User: Here are the target, a bacterial DUF2283 domain-containing protein, and a nanobody designed against it.

Target: MRISYDSGVDALYIRLLDGEYQCRTLRLTDEISLNIGPGEELVGIEVLDAKAVFGKTVIAERGGRGAAAVELAHQIVADARRNNL

Starting design: QVQLVESGGGLVQAGGSLRLSCAASGSIDNFYAQGWYRQAPGKQRELVAAILSSGALIYADSVKGRFTLSRDNAKNTVYLQMNSLKPEDTAVYYCNVLKTILYWGQGTQVTVSS

Predicted starting complex, target first:
Amino acid sequence: MRISYDSGVDALYIRLLDGEYQCRTLRLTDEISLNIGPGEELVGIEVLDAKAVFGKTVIAERGGRGAAAVELAHQIVADARRNNL
Amino acid sequence: QVQLVESGGGLVQAGGSLRLSCAASGSIDNFYAQGWYRQAPGKQRELVAAILSSGALIYADSVKGRFTLSRDNAKNTVYLQMNSLKPEDTAVYYCNVLKTILYWGQGTQVTVSS
Repeated sequence: MRISYDSGVDALYIRLLDGEYQCRTLRLTDEISLNIGPGEELVGIEVLDAKAVFGKTVIAERGGRGAAAVELAHQIVADARRNNL
Repeated sequence: QVQLVESGGGLVQAGGSLRLSCAASGSIDNFYAQGWYRQAPGKQRELVAAILSSGALIYADSVKGRFTLSRDNAKNTVYLQMNSLKPEDTAVYYCNVLKTILYWGQGTQVTVSS
């Protein structure tokens, strides 16, 4: 698992699979998008407003849809760490 | 492998209701989310609703207040209750399971006549 952060736009990219993939984007919310490989692999997750997701920012102010998408991102990252991805 | 069996699509008049079902079987352990996407002719496939393994829900803005997603954990089945249907809701509806691989159903047609 590789994590890159763009401080200029507060965007986080979480890459779960190494290698070159021609990905398509599957948008879940305004903040969370999935990058899907040609074999339907979950290759990466793009997170906008990343400080709110992983910082001290009050997540409850994001509303229900945003909170669920943040929960999904956290679950996937935690699973990747357990599996040394 | 995950296998998805969709049902409940069809033709309905505007203002009517439909209930879609999607039964998941196979290696469903450790899924992240289940839900529904839809694709109208000439458009990209878009999220309609998803439920996380925790029970948390995501809805597209266009369906909030009209559609309700629920999950029967014992059957690994999700249901999409679609009320107050509009012609704009006409699409092929695809069941989806998100794990390390995305799994899709074959699609079920929903047609809303005016």

How does the nanobody sit?

Model: The structures and binding effects are all model predictions, and experiments might show otherwise. Numbering runs sequentially along each chain, not by an antibody scheme.

The binder's CDR2 lies along a target helix: Leu52 and Ile58 pack against it, while Ser53 and Ser54 hydrogen-bond to target Gln75 and Glu71. Tyr32 in CDR1 reaches target Asp79 on the same helix. In CDR3, Leu98 contacts target Leu34 and Leu72, and the backbones of Thr100 and Leu102 pair with target Leu42 and Glu40. Framework residues Tyr37, Leu47 and Trp104 cover target Leu26 and Leu28, and Asp61 forms a salt bridge with target Arg65.

User: Is p.Tyr59Pro with p.Leu98His predicted to strengthen or weaken binding?

Model: To weaken it greatly. Binder Tyr59 only grazes target Arg65, but Leu98 packs against target Leu34 and Leu72. The mutant has no reliable pose. A polar histidine probably suits those leucines poorly, though proline could also distort CDR2. The starting design remains the working design.

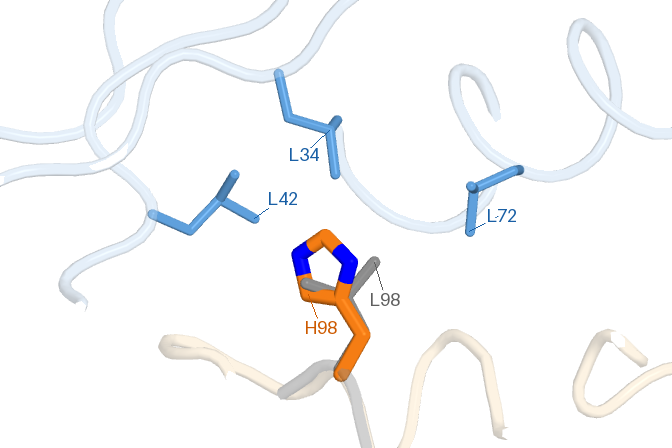
p.Leu98His overlaid on the earlier pose near target Leu34, Leu42 and Leu72, with the old side chain gray, the new one orange and target residues blue. In every panel, a dashed line is a polar contact in that particular model; the text counts only contacts that most of the models share.

User: What happens if we go with p.Leu52Phe and p.Thr100Asp?

Model: Predicted binding gets much weaker. Binder Leu52 rests on target Ala68, Glu71 and Leu72, and Thr100 makes a backbone hydrogen bond with target Leu42. The mutant cannot be placed with confidence. The ring may crowd the helix, or aspartate may be unwelcome near the acidic Glu40 and Glu41 of the target. Neither substitution is kept.

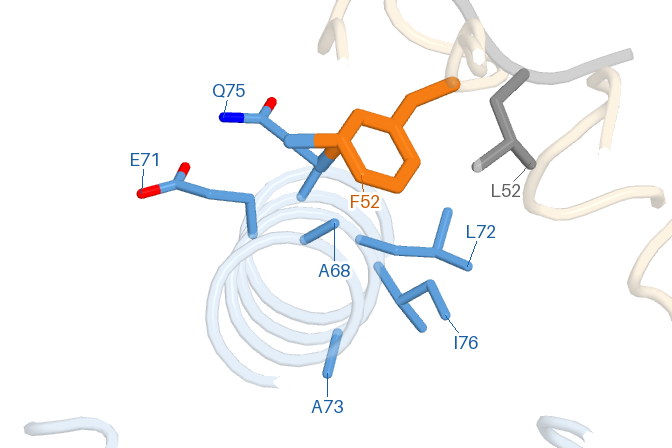
p.Leu52Phe beside target Ala68, Glu71, Leu72 and Gln75.

User: If I introduce p.Leu102Ile, does binding go down?

Model: No, it is predicted to go up. Like leucine, isoleucine at this CDR3 position packs on target Ile36 and keeps the backbone bond to Glu40. Elsewhere, binder Tyr59 gains a backbone hydrogen bond to target Arg65. The local contacts don't explain the gain, though a beta-branched residue may favor the extended backbone used for pairing. Ile102 joins the working design.

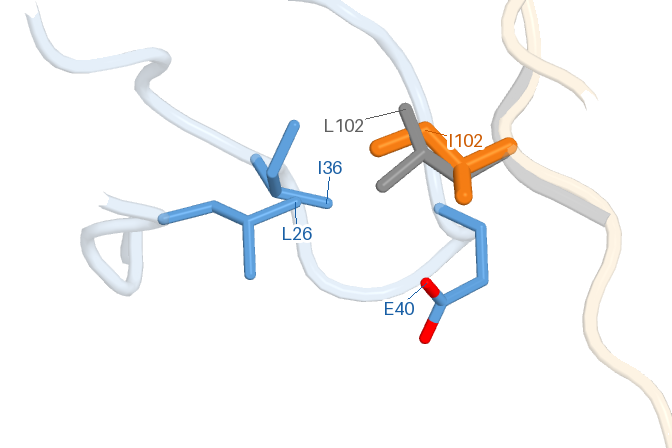
p.Leu102Ile with target Leu26, Ile36 and Glu40.

User: Relative to the working design, is p.Tyr32Gly with p.Ile58Val a tighter or looser binder?

Model: Far looser, by prediction. Binder Tyr32 lies across target Leu42, Leu72, Gln75, Ile76 and Asp79, and hydrogen-bonds to that aspartate. Ile58 covers target Ala68 and Ala69. No dependable pose emerges for the mutant. Losing the whole tyrosine side chain seems the likelier cause, but valine also trims the packing surface. Both are dropped.

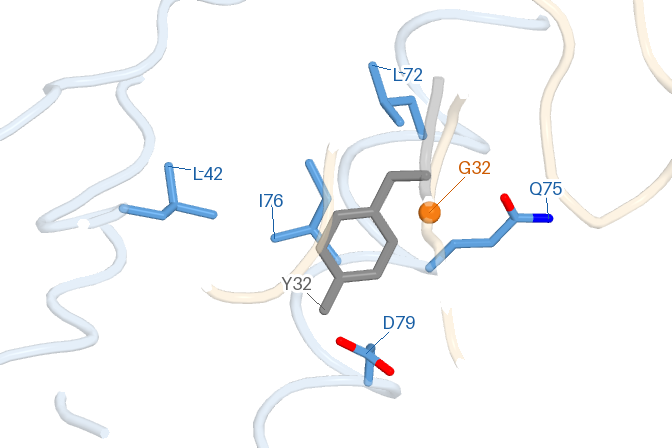
p.Tyr32Gly facing target Leu42, Leu72, Gln75, Ile76 and Asp79.

User: Is p.Lys99Tyr expected to strengthen or weaken binding?

Model: To weaken it. Binder Lys99 in CDR3 just brushes target Leu42, and tyrosine adds only a glancing contact with Asp79. Meanwhile, binder Ile58 loses target Ala69, Tyr59 loses its bond to Arg65, and Leu98 loses Leu72. The ring seems to shift the fit while offering little in return, so Lys99 stays.

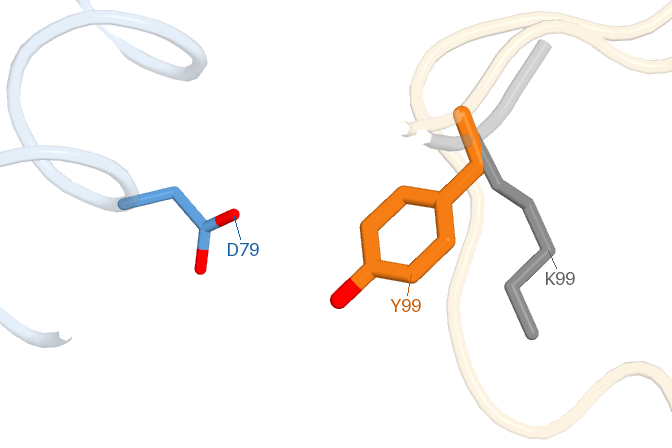
p.Lys99Tyr near target Asp79.

User: What about p.Tyr32Ile together with p.Leu57Ile?

Model: Computed binding falls sharply. Binder Leu57 in CDR2 hardly meets target Ala68, whereas Tyr32 packs broadly and bonds to target Asp79. The mutant's placement is uncertain. Isoleucine is hydrophobic but lacks tyrosine's reach and hydroxyl, which plausibly matters more than the change at 57. Neither is carried forward.

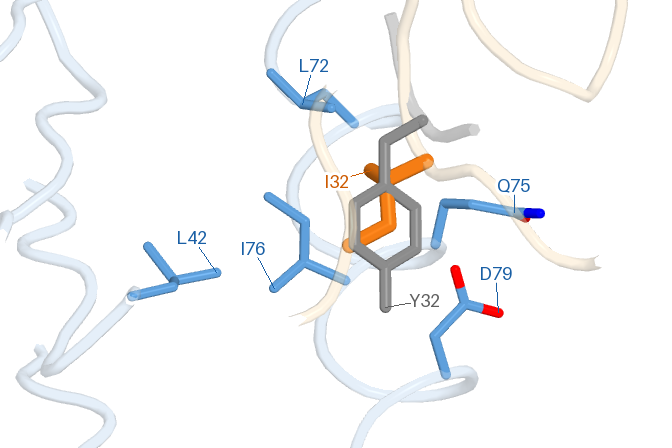
p.Tyr32Ile with target Leu42, Leu72, Gln75, Ile76 and Asp79.

User: So if I introduce p.Ser54Glu, does binding go down?

Model: Yes, the prediction drops steeply. Binder Ser54 hydrogen-bonds to target Glu71, and glutamate puts a negative charge beside that acid instead. Binder Ile58 picks up target Leu28 but loses Ala69, and the Tyr59 bond to Arg65 and Leu98 contact with Leu72 also go. Repulsion probably nudges CDR2 out of position. Ser54 stays.

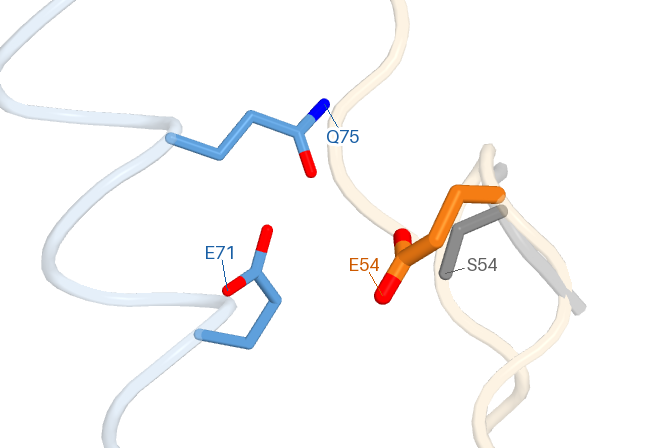
p.Ser54Glu beside target Glu71 and Gln75.

User: Does p.Ala56Ser with p.Tyr59Arg give a tighter or looser binder?

Model: A tighter one, in the model. Binder Ala56 barely reaches target Ala68 and Glu71, while serine hydrogen-bonds to Glu71. Arg59 gives up tyrosine's backbone bond to target Arg65 and makes no stable contact. Another small, neutral donor for Glu71 is an appealing explanation, although the pairing leaves the credit unsettled. Both enter the working design.

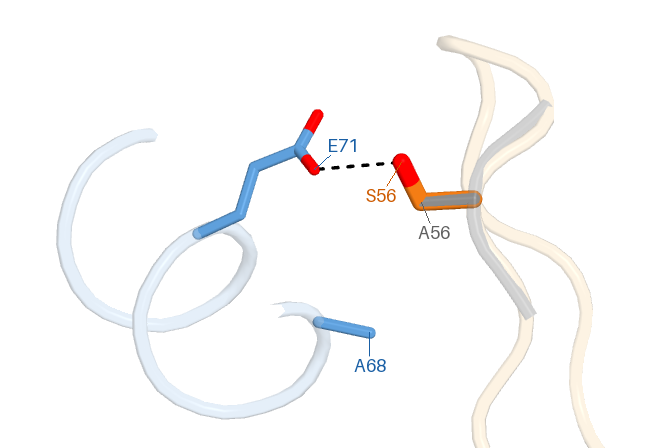
p.Ala56Ser next to target Ala68 and Glu71.

User: Are p.Leu52Ile and p.Lys99Leu together predicted to strengthen or weaken binding?

Model: Neither; predicted binding stays about the same. Binder Ile52 packs on target Glu71 and Leu72 as leucine does, and Leu99 skims target Leu42 as lysine does. Binder Leu98 loses its contact with Leu72. Position 52 appears to tolerate a similarly sized aliphatic residue, but the working design is unchanged.

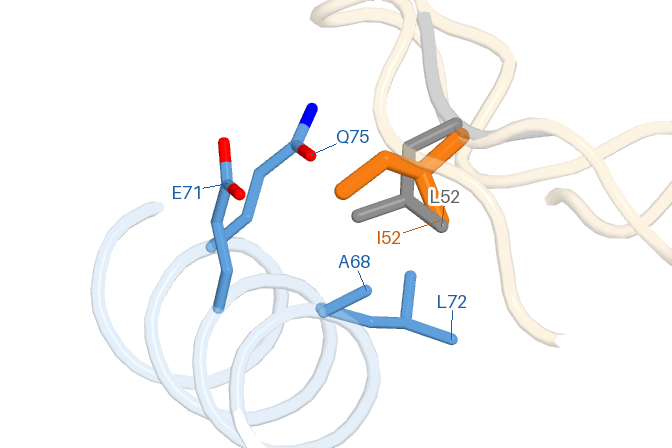
p.Leu52Ile against target Ala68, Glu71, Leu72 and Gln75.

User: What happens if we go with p.Ile58Leu and p.Ile101Lys?

Model: Predicted binding improves. Binder Leu58 keeps target Ala68 and Ala69 and extends to Arg65, although binder Asp61 loses its salt bridge with that arginine. In CDR3, Lys101 packs on target Glu40 and Glu41, as isoleucine does. Leucine may fit the helix better, and a positive charge should suit the glutamates, though no salt bridge appears. Either could be responsible, and both are kept.

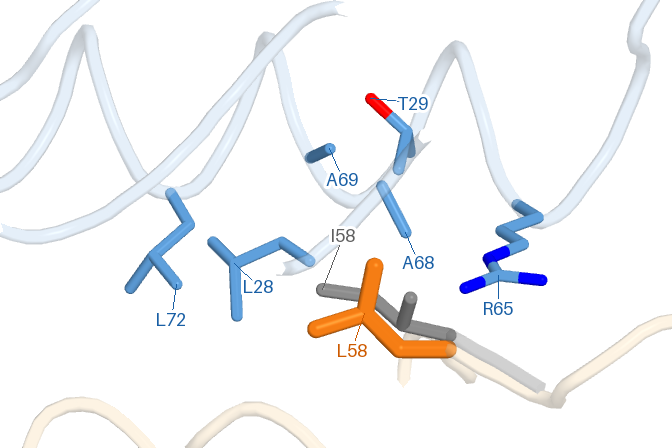
p.Ile58Leu among target Leu28, Arg65, Ala68, Ala69 and Leu72.

User: If I introduce p.Leu98Gly alone, does binding go down?

Model: Yes, it is predicted to drop heavily. Binder Leu98 bridges Leu34 on a target strand and Leu72 on the helix, and with glycine there is no trustworthy pose. This substitution isolates the position's importance. It probably leaves a hydrophobic gap and makes CDR3 more flexible, so Leu98 stays.

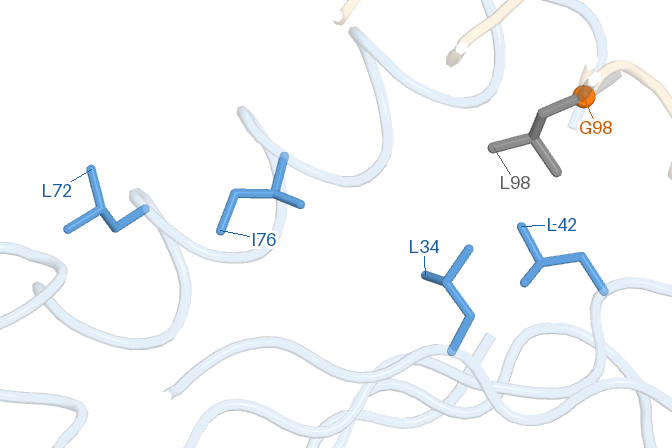
p.Leu98Gly facing target Leu34, Leu42, Leu72 and Ile76.

User: Is p.Leu98Val with p.Lys101Asn tighter or looser than the working design?

Model: It is modelled as much looser. The original residues pack on target Leu34 and Leu72, and on Glu40 and Glu41, respectively, but the mutant finds no convincing pose. Valine may be too short to span the leucines, and asparagine removes a long, positive side chain from beside the acids. Their effects can't be separated, and neither is kept.

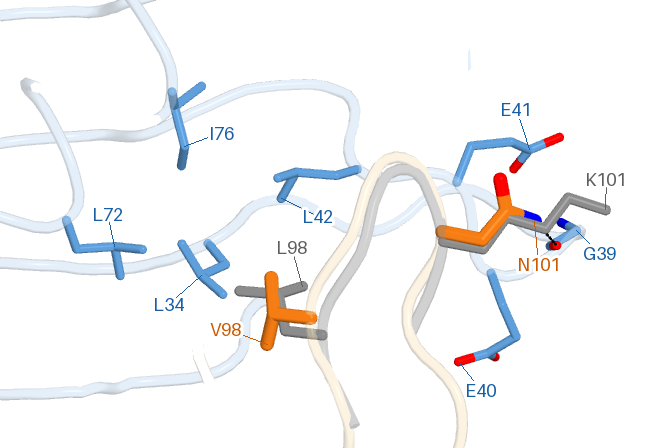
p.Lys101Asn and p.Leu98Val with target Leu34, Glu40, Glu41, Leu42 and Leu72.

User: Is p.Arg59His with p.Leu98Lys predicted to strengthen or weaken binding?

Model: To weaken it severely. Binder Arg59 has only a faint contact with target Arg65, while Leu98 sits against target Leu34 and Leu72. The mutant's pose is unresolved. Burying lysine's charge among leucines is the likelier problem, though histidine may contribute. The working design stands.

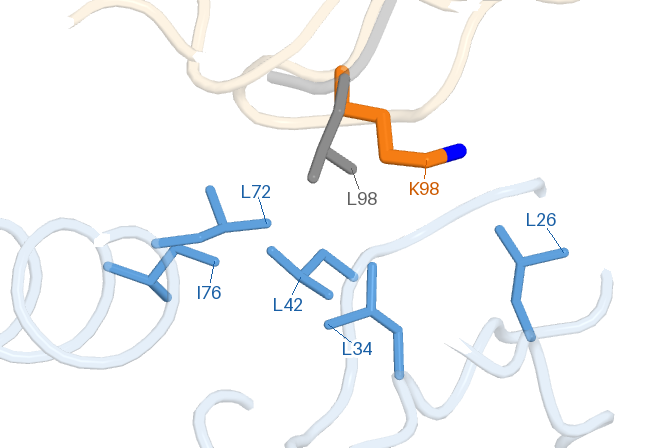
p.Leu98Lys overlaid on the earlier pose, with target Leu26, Leu34, Leu42, Leu72 and Ile76.

User: What happens with p.Arg59Asp?

Model: Very little; predicted binding is roughly unchanged. Aspartate replaces the light touch on target Arg65 with a backbone hydrogen bond, but forms no salt bridge. Since reversing the charge hardly matters, this binder side chain probably contributes little. Arg59 is retained.

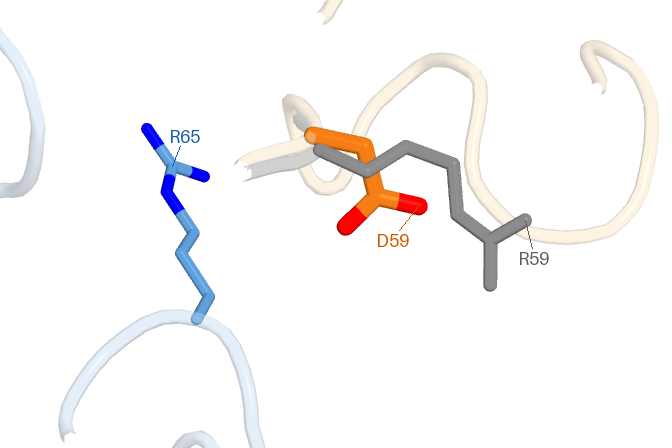
p.Arg59Asp near target Arg65.

User: So if I introduce p.Phe31Ser, does binding go down?

Model: Yes, computed binding drops a long way. Binder Phe31 has no consistent target contact, and serine merely grazes target Gln75, so the contacts don't account for it. Perhaps the ring supports CDR1 and holds neighboring Tyr32 in place. Phe31 stays.

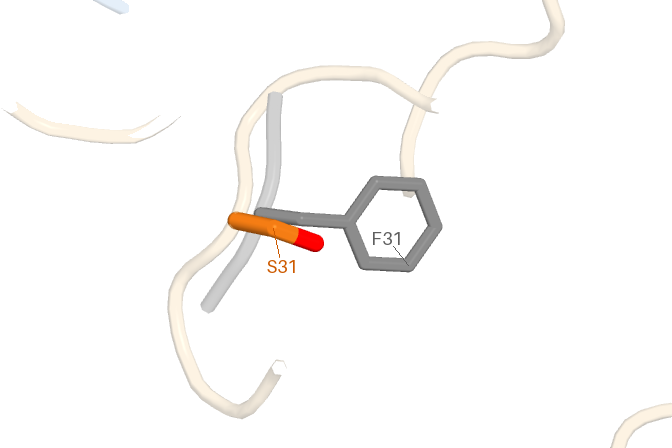
p.Phe31Ser, with no target residue close enough to be drawn.

User: Is p.Tyr32Arg with p.Leu57Phe a tighter or looser binder?

Model: It is predicted to be far looser. Binder Arg32 forms a salt bridge with target Asp79 and keeps Gln75 and Ile76, but lacks tyrosine's packing on Leu72. Phe57, like leucine, only brushes target Gly64, Arg65 and Ala68. Binder Leu98 also loses target Leu34. A salt bridge apparently cannot replace the ring's packing, although Phe57 may share the blame. Neither is kept.

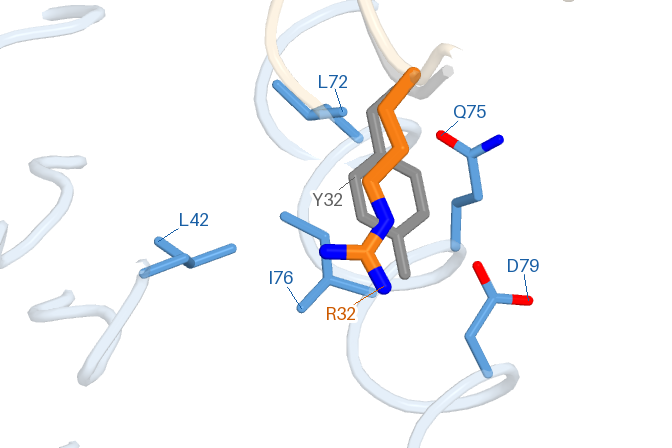
p.Tyr32Arg with target Leu42, Leu72, Gln75, Ile76 and Asp79.

User: Which design comes out best overall?

Model: The one carrying p.Ala56Ser, p.Ile58Leu, p.Tyr59Arg, p.Ile101Lys and p.Leu102Ile. It is predicted to bind far better than the start, with a confidently modelled interface.

Final design: QVQLVESGGGLVQAGGSLRLSCAASGSIDNFYAQGWYRQAPGKQRELVAAILSSGSLLRADSVKGRFTLSRDNAKNTVYLQMNSLKPEDTAVYYCNVLKTKIYWGQGTQVTVSS

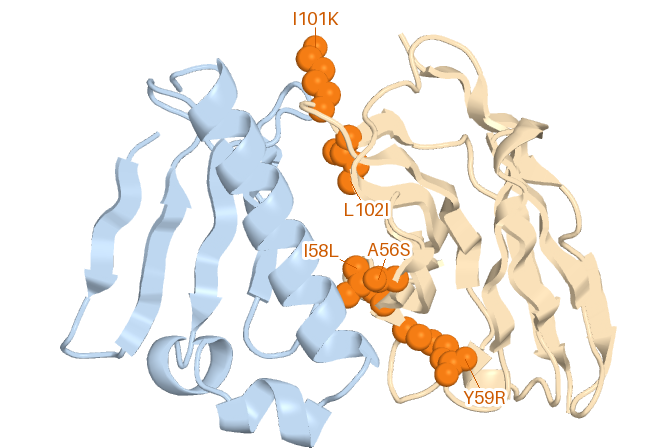
The whole final complex, with the target pale blue, the binder pale orange and the side chains that differ from the start as orange spheres.

User: What does this target want from a binder?

Model: The predictions favor hydrophobic packing bordered by well-matched polar groups. Binder position 98 wants leucine between target Leu34 and Leu72, and position 32 wants tyrosine, packing on the helix and bonding to Asp79. Every mutant altering either fares much worse, though most carry a second substitution. Phe31 matters too, despite making no steady contact.

Along the helix, the favored binder has leucine or isoleucine at 52, leucine at 58, and serines at 53, 54 and 56 for target Gln75 and Glu71. In CDR3, it keeps the backbone pairing at 100 and 102, with lysine at 101 beside the target's glutamates and isoleucine at 102 on Ile36. Framework Tyr37, Leu47 and Trp104 cover target Leu26 and Leu28, though no mutant tests them. Position 59 accepts either charge.

The predictions argue against an acid at 54, tyrosine at 99, serine at 31, and shrinking or adding polarity to the side chain at 98. They also suggest caution about trading Tyr32's ring for a salt bridge, or combining Phe52 with Asp100.